Target, a restriction endonuclease from Haloarculaceae: MSYPGDGESFYTSNSDYSLDEIREMNNQDIGADVVEEDIAPELIERRDGWDVVYAEQKGGTDAGIDVIAKDADGNYVITEVKFTGKSSTPGKGMFDSFRGDHRQMEDEWIQDAFDDEIDEGSFDEYTEVKGAIRSNDYRKEAIVVQDASSGKSITKGLTDFGFDDVTVVRTGGVTK

Starting design, a 64-residue minibinder: EVKLYNLGKIKVLEVVHDGIRYYFFLDPNVKLTEEVIKKILKEVAKEGDEEMVKEVEEFLRKLL

In silico complex, binder last:
């Protein structure tokens, strides 16, 4: 049984962007914002049994958390979306944003970003997520967008950095 | 492990293989023909191994 209001406040089903528009954005450093704010939450919501509980609002800072979801098993997953460009190999260098001594997506960074950037009670699951973060009872996902190198090469660099899950998005796919 | 669905103005081929999730974006009006399937598998091969490509091929050919 889904919760009342499950999914309705975030994603009404329609991405407004065509594949050609996404490709053009990916060639101009702004494409990450569109995938991060509009497409990735919809992709995650469509995973069987998953529910997006928080997504960064448009106009938010780059220092915030991109997506928080609950997976099919009820575990919280904190997702960061990165645009790597065509020649980049994903790794910890993509996460060169710091809060004090903590690199983006390290556990302490996540706690600080959550406490600083997400208002108390701003979404239904806020208290549950806060507890999960403070007890390190959550998973970390990286969604890497663009024509990255082979998937295993991408996965190794990111899992070595500490991501539990790596997802690859290829926007240069098949047209007519 | 393999799904194909529309998401607004794009069509998404979602593949989960060896614990890694992949999304391949396609034109929403793409018609699955032998030629198109070959193009899709070429793109999948950039990311996955032979087994992944075969898994996706089997899925797509059932839709012909």
């Amino acid at each position: 049984m889904s919760y009342p209001g499950d999914g309705e406040s975030f994603y009404t089903s329609n991405s407004d962007y065509s594949l050609d528009e996404i490709r053009e954005m990916n060639n101009q450093d702004i494409g990450a914002d569109v995938v991060e704010e509009d497409i990735a939450p919809e992709l995650i919501e469509r995973r069987d049994g998953w529910d997006v509980v928080y997504a960064e609002q448009k106009g938010g800072t780059d220092a915030g958390i991109d997506v928080i979801a609950k997976d099919a098993d009820g575990n919280y997953v904190i997702t960061e979306v990165k645009f790597t460009g065509k020649s980049s190999t994903p790794g910890k260098g993509m996460f060169d944003s710091f809060r004090g001594d903590h690199r983006q997506m390290e556990d302490e960074w996540i706690q600080d970003a959550f406490d600083d950037e997400i208002d108390e009670g701003s979404f239904d699951e806020y208290t549950e997520v806060k507890g999960a973060i403070r007890s390190n009872d959550y998973r970390k996902e990286a969604i890497v967008v663009q024509d990255a190198s082979s998937g295993k090469s991408i996965t190794k660099g990111l899992t070595d950095f500490g991501f539990d899950d790596v997802t690859v998005v290829r926007t240069g796919g098949v047209t007519k | 492990e393999v799904k194909l669905y529309n998401l607004g103005k794009i069509k998404v081929l979602e593949v989960v293989h060896d614990g890694i999730r992949y999304y391949f974006f396609l034109d929403p009006n793409v018609k699955l023909t032998e030629e198109v399937i070959k193009k899709i598998l070429k793109e999948v091969a950039k990311e996955g191994d032979e087994e992944m490509v075969k898994e996706v091929e089997e899925f797509l050919r059932k839709l012909l």

The binder's third strand pairs with the target strand around V168–R170. To one side lie target helices bearing L19, I39, L43 and R46; further along is the target loop containing V174. All structures and outcomes here are computed predictions, untested by experiment.

## Variant 1

Binder Y5 rests on target R46, R21 lies against target R47, and Y23 hydrogen-bonds to that same arginine. What does Y5W/R21M/Y23F do?

Predicted affinity falls. The binder shifts, with all three new side chains against target L43. Phenylalanine lacks the hydroxyl that bonded to R47, which may contribute.

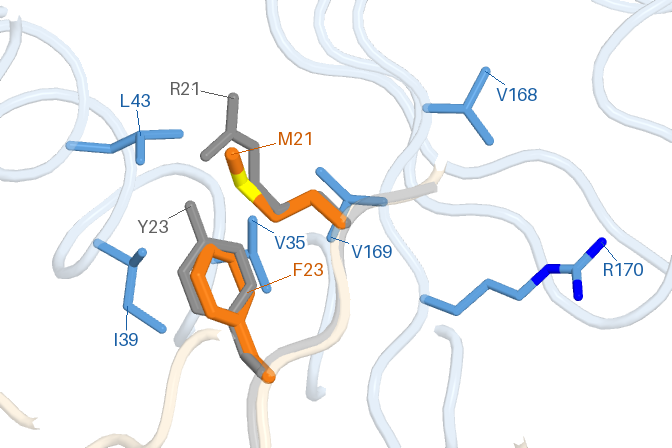
Y23F and R21M near target L43 and V169, with the old binder overlaid on the new pose, old side chains gray, new ones orange and target residues blue. Throughout, dashed lines are the polar contacts of just the one model drawn; the description keeps to bonds found in a majority of the models.

## Variant 2

How does Y22F/F24N/D27P fare, given that binder Y22 touches target V168, F24 touches target R170, and D27 makes a backbone bond with target V174?

It scores above the starting design and is carried forward. F22 adds contact with R170, and N24 bonds to the R170 backbone. P27 gives up the backbone bond but nestles against target L19 and V174–K176, so nonpolar packing may compensate.

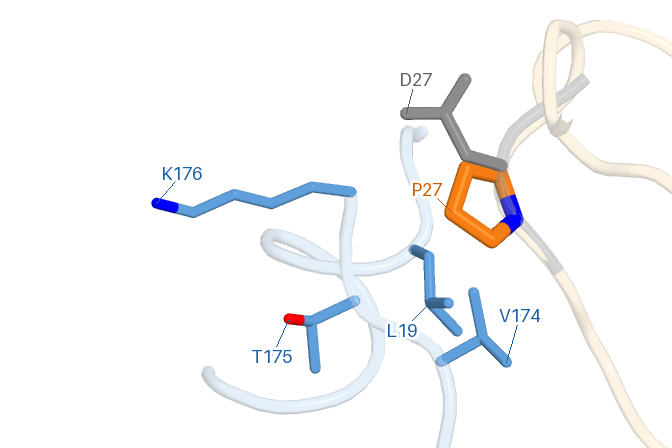
D27P with target L19, V174, T175 and K176.

## Variant 3

Binder L7 touches target E42, V12 touches target L43, and F25 sits among target I22, I39, L43 and V169. What follows from L7T/V12A/F25Y?

Predicted affinity falls sharply. T7 and A12 make no lasting contact, and Y25 leaves I22 and I39 as the binder moves. Smaller side chains and a hydroxyl in greasy surroundings probably weaken the packing.

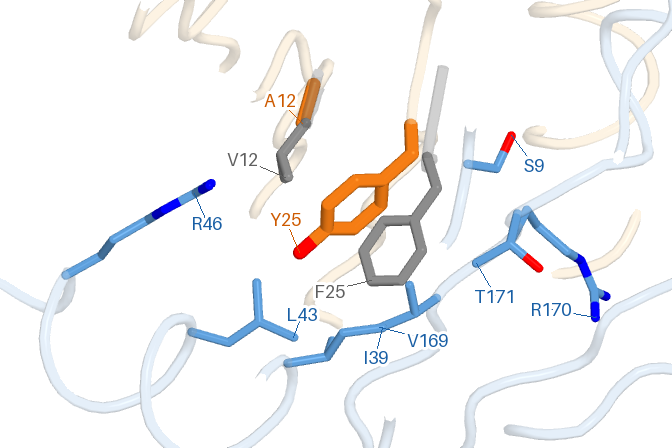
F25Y and V12A with target I39, L43 and V169.

## Variant 4

What about R21K/N24G/K46M? Binder R21 lies against target R47 and T167, N24 bonds to the target R170 backbone, and K46 sits near R170's like charge.

The variant scores far below the best design so far. K21 keeps similar contacts, G24 only grazes R170, and M46 moves to target K152 in a shifted pose. Flexible glycine may loosen the pairing strand.

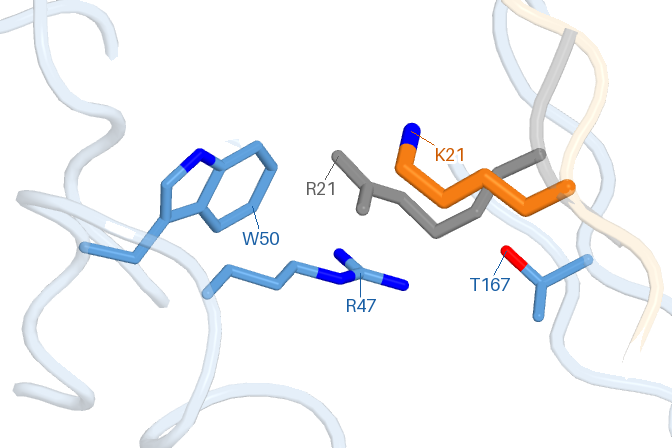
R21K with target R47, W50 and T167.

## Variant 5

Binder Y23 and F25 both cover target L43 and V169, while P27 rests on target L19 and V174. What happens with Y23L/F25D/P27D?

A large fall in predicted affinity results. The strand's backbone bonds survive, but the binder shifts and none of these positions reaches L43 or L19. Charged aspartates likely suit this nonpolar surface poorly.

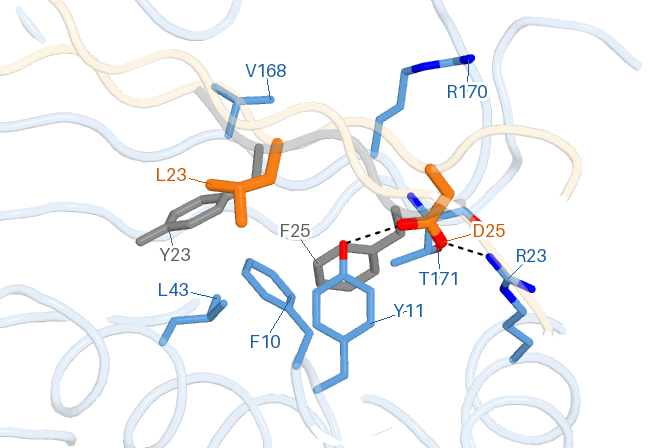
F25D and Y23L with target F10, L43 and T171.

## Variant 6

Binder E1 is near the like charge of target D48, Y23 bonds to target R47, and L26 touches target V174. Where does E1Q/Y23W/L26I score?

Far below the best design so far. Q1 loses contact, and I26 still touches V174. W23 reaches additional target residues, including A40 and I143, but loses the R47 bond; its bulk may drive the accompanying shift.

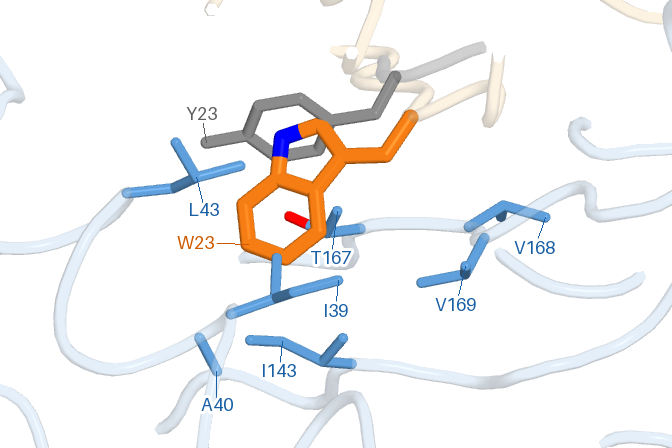
Y23W with target I39, A40, L43 and I143.

## Variant 7

What does R21E/F25W/E47V do? Binder R21 adjoins target R47, F25 packs against target I39 and L43, and E47 forms a salt bridge with target R170.

Predicted affinity falls steeply, and the binder cannot be placed reliably. Tryptophan may be too large and valine cannot form the salt bridge, but no contacts are available to test either idea.

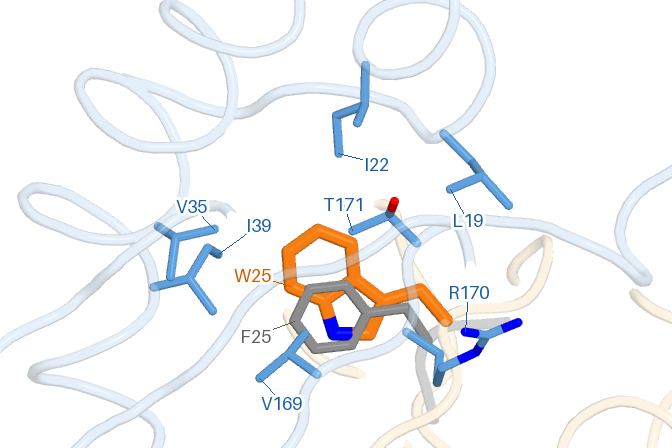
F25W with target L19, I22, I39 and V169.

## Variant 8

Binder N24 bonds to the target R170 backbone, V30 grazes target V174, and K39 rests on it. How does N24F/V30I/K39E compare?

Predicted affinity rises, making this the best design so far. The restored F24 lies against R170, I30 reaches target K176, and E39 keeps V174 while bonding to the target T175 backbone. A firmer hold on this loop may explain the gain, though no edit is tested alone.

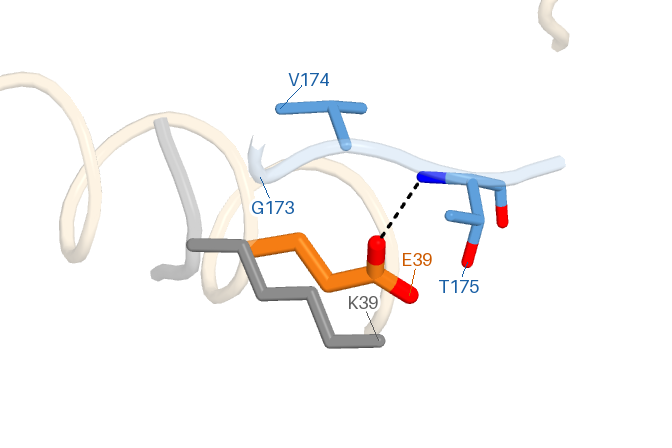
K39E with target G173, V174 and T175.

## Variant 9

With binder Y5 on target R46, F22 on target V168 and Y23 bonded to target R47, what comes of Y5D/F22Y/Y23W?

It scores below variant 8. D5 gains a salt bridge with R46, and Y22 adds target G151. However, the pose shifts and binder F25 leaves target L43. W23 again lacks the R47 bond, a plausible cost.

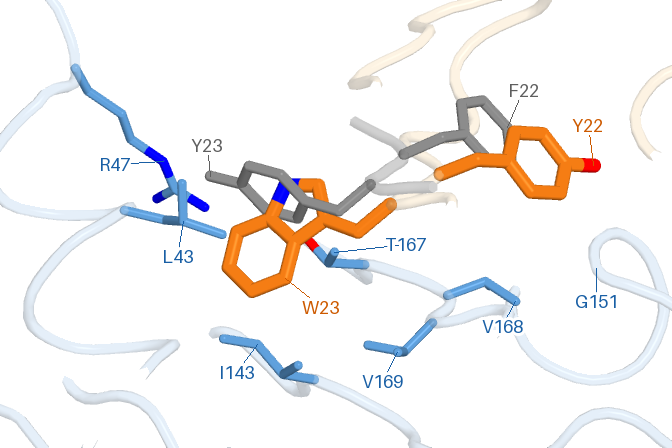
Y23W and F22Y with target L43, R47, G151 and V168.

## Variant 10

Binder K3 forms a salt bridge with target D48, R21 lies against target R47, and E39 bonds to target T175. What is the effect of K3Q/R21I/E39F?

Predicted affinity falls a long way. Q3 loses the bridge, I21 hardly reaches R47, and F39 meets target L19 and R23 as the binder shifts. Losing polar anchors at both ends of the site probably matters.

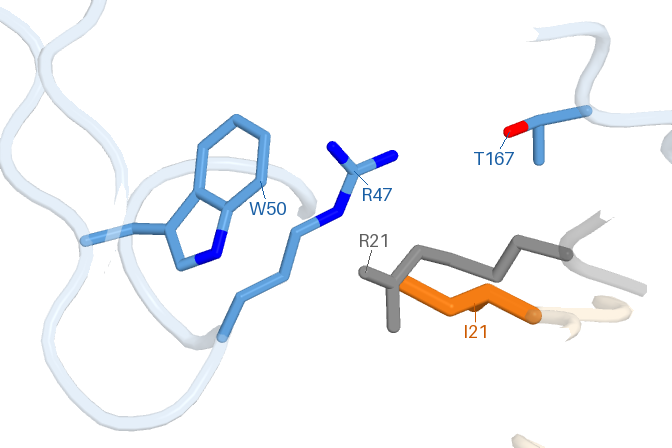
R21I with target R47, W50 and T167.

## Variant 11

How does E14D/E43M/G48L fare? Binder E14 brushes target R47, E43 pairs with the charge of target R170, and G48 brushes target K152.

The variant scores far below the best design so far. D14 and L48 make no stable contact, while M43 touches target V174 instead of R170. The lost salt bridge is a likely cause, though replacing glycine could also strain the binder.

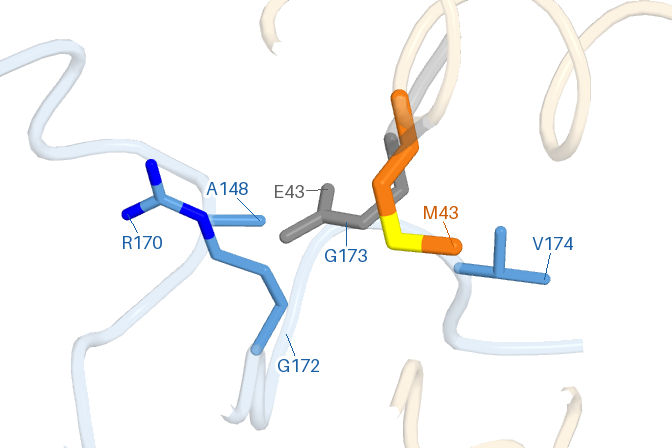
E43M with target R170, G173 and V174.

## Variant 12

Binder N6 makes a backbone hydrogen bond with target R46, G8 has no regular partner, and V36 grazes target K176. What does N6D/G8L/V36Y bring?

A steep fall in predicted affinity. L8 gains target D38 and I39, but D6 loses the bond and Y36 finds no partner. The binder shifts and its I10 leaves target L19, perhaps because leucine distorts the preceding turn.

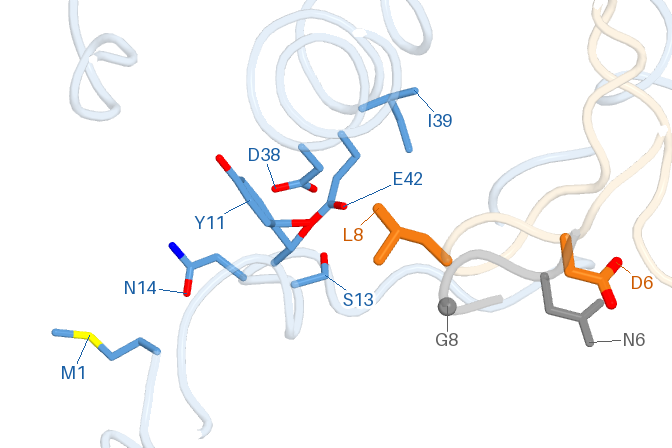
G8L and N6D with target D38, I39 and E42.

## Variant 13

Binder G8 is free of the target, I30 touches target K176, and E47 bridges to target R170. What happens with G8N/I30Q/E47D?

It scores far below variant 8. N8 bonds to target S15, Q30 to target T175, and D47 to target S153–T155 while retaining its bridge. These gains leave the result unexplained, although binder N6 and E39 lose their hydrogen bonds.

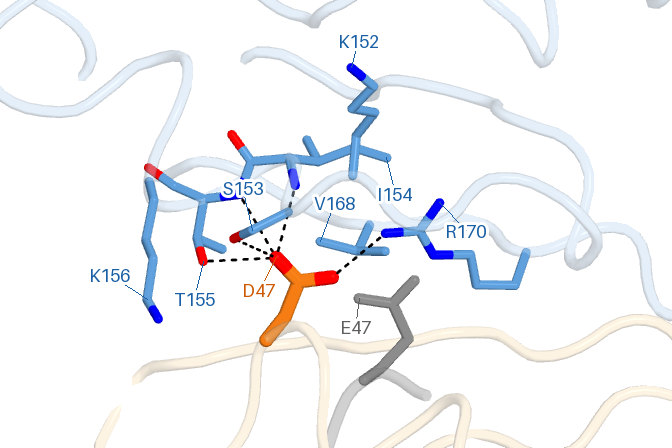
E47D with target S153, T155 and R170.

## Variant 14

What of I10V/V12M/G48A, where binder I10 touches target L19, V12 touches target L43, and G48 skims target K152?

Predicted affinity falls markedly. V10 and M12 keep the same partners and A48 has none, but the pose shifts and binder N6 loses its bond to target R46. Local contacts explain little; the binder's own fold may be sensitive here.

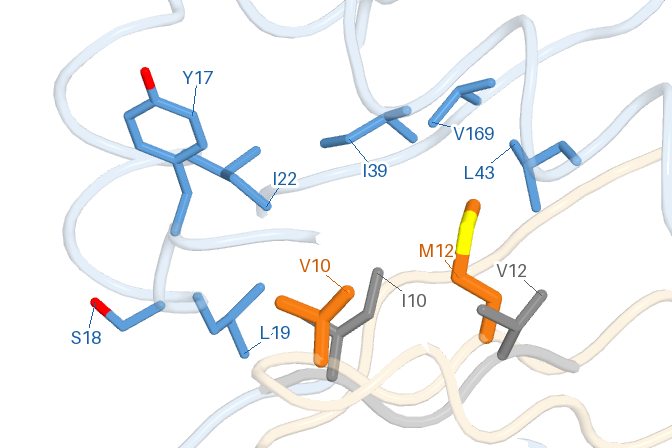
I10V and V12M with target L19 and L43.

## Variant 15

Binder I30 touches target K176, E39 bonds to target T175, and I40 rests on target V174. How does I30E/E39L/I40Q compare?

It scores far below the best design so far. E30 and Q40 lie against V174, while L39 scarcely reaches it and loses the T175 bond. Polar groups probably make poor partners for this valine.

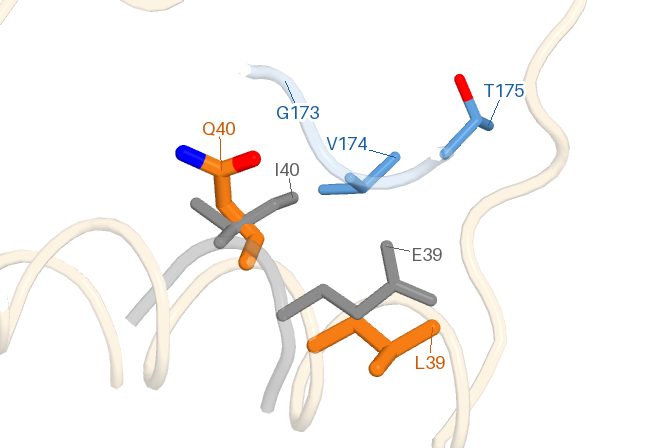
E39L and I40Q with target G173, V174 and T175.

## Variant 16

Binder K3 bridges to target D48, E39 bonds to target T175, and E47 bridges to target R170. What does K3Q/E39F/E47D do?

Predicted affinity falls heavily. D47 keeps its bridge, but Q3 loses D48, and F39 moves to target L19 and I22 in a shifted pose. The resemblance to variant 10 suggests that their shared edits are costly.

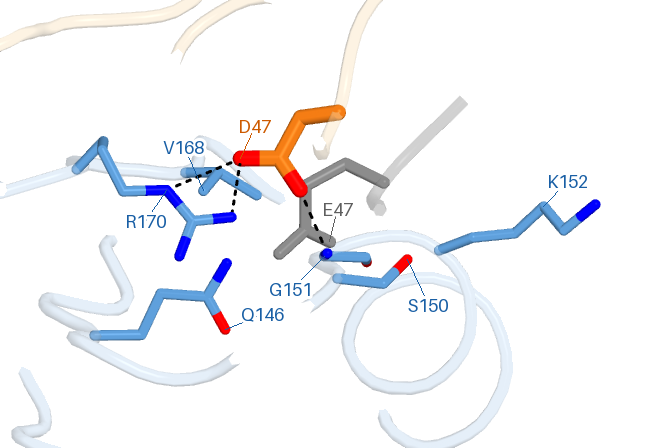
E47D with target G151, K152 and R170.

## What the target wants

The best design overall is variant 8, which scores far above the start and has a confidently predicted interface. It carries Y22F/D27P/V30I/K39E.

Final sequence: EVKLYNLGKIKVLEVVHDGIRFYFFLPPNIKLTEEVIKEILKEVAKEGDEEMVKEVEEFLRKLL

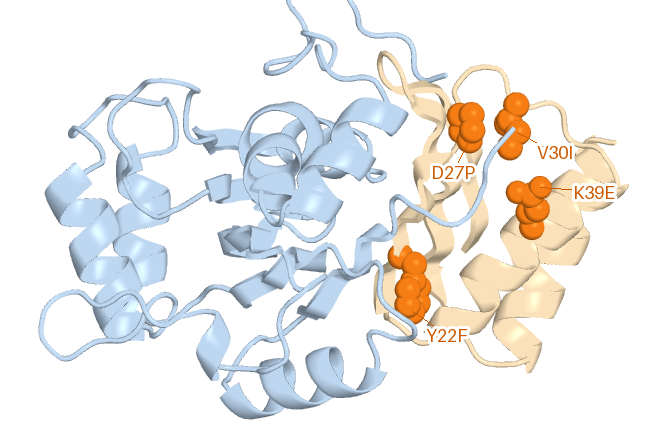
The final complex, with the target pale blue, the binder pale orange and side chains that differ from the start as orange spheres.

The predictions favor a binder strand paired with target V168–R170. Binder Y23 covers target L43 and V169 while bonding to R47, and binder F25 fills the neighboring nonpolar patch. Every variant replacing either ring, or binder R21, scores lower, although edits always come in groups. Binder position 24 is more permissive, with both phenylalanine and asparagine appearing in improved designs.

Around target V174–K176, the predictions favor nonpolar binder residues L26, P27, I30 and I40, with E39 accepting a hydrogen bond from the target backbone. Elsewhere they favor complementary charges: binder K3 for target D48, and binder E43 and E47 for target R170.

They disfavor polar or oversized groups at binder position 25, hydrophobic replacements for those charged anchors, and replacing binder glycines 8 and 48. Extra contacts often accompany lower predicted affinity when the binder shifts or loses established bonds.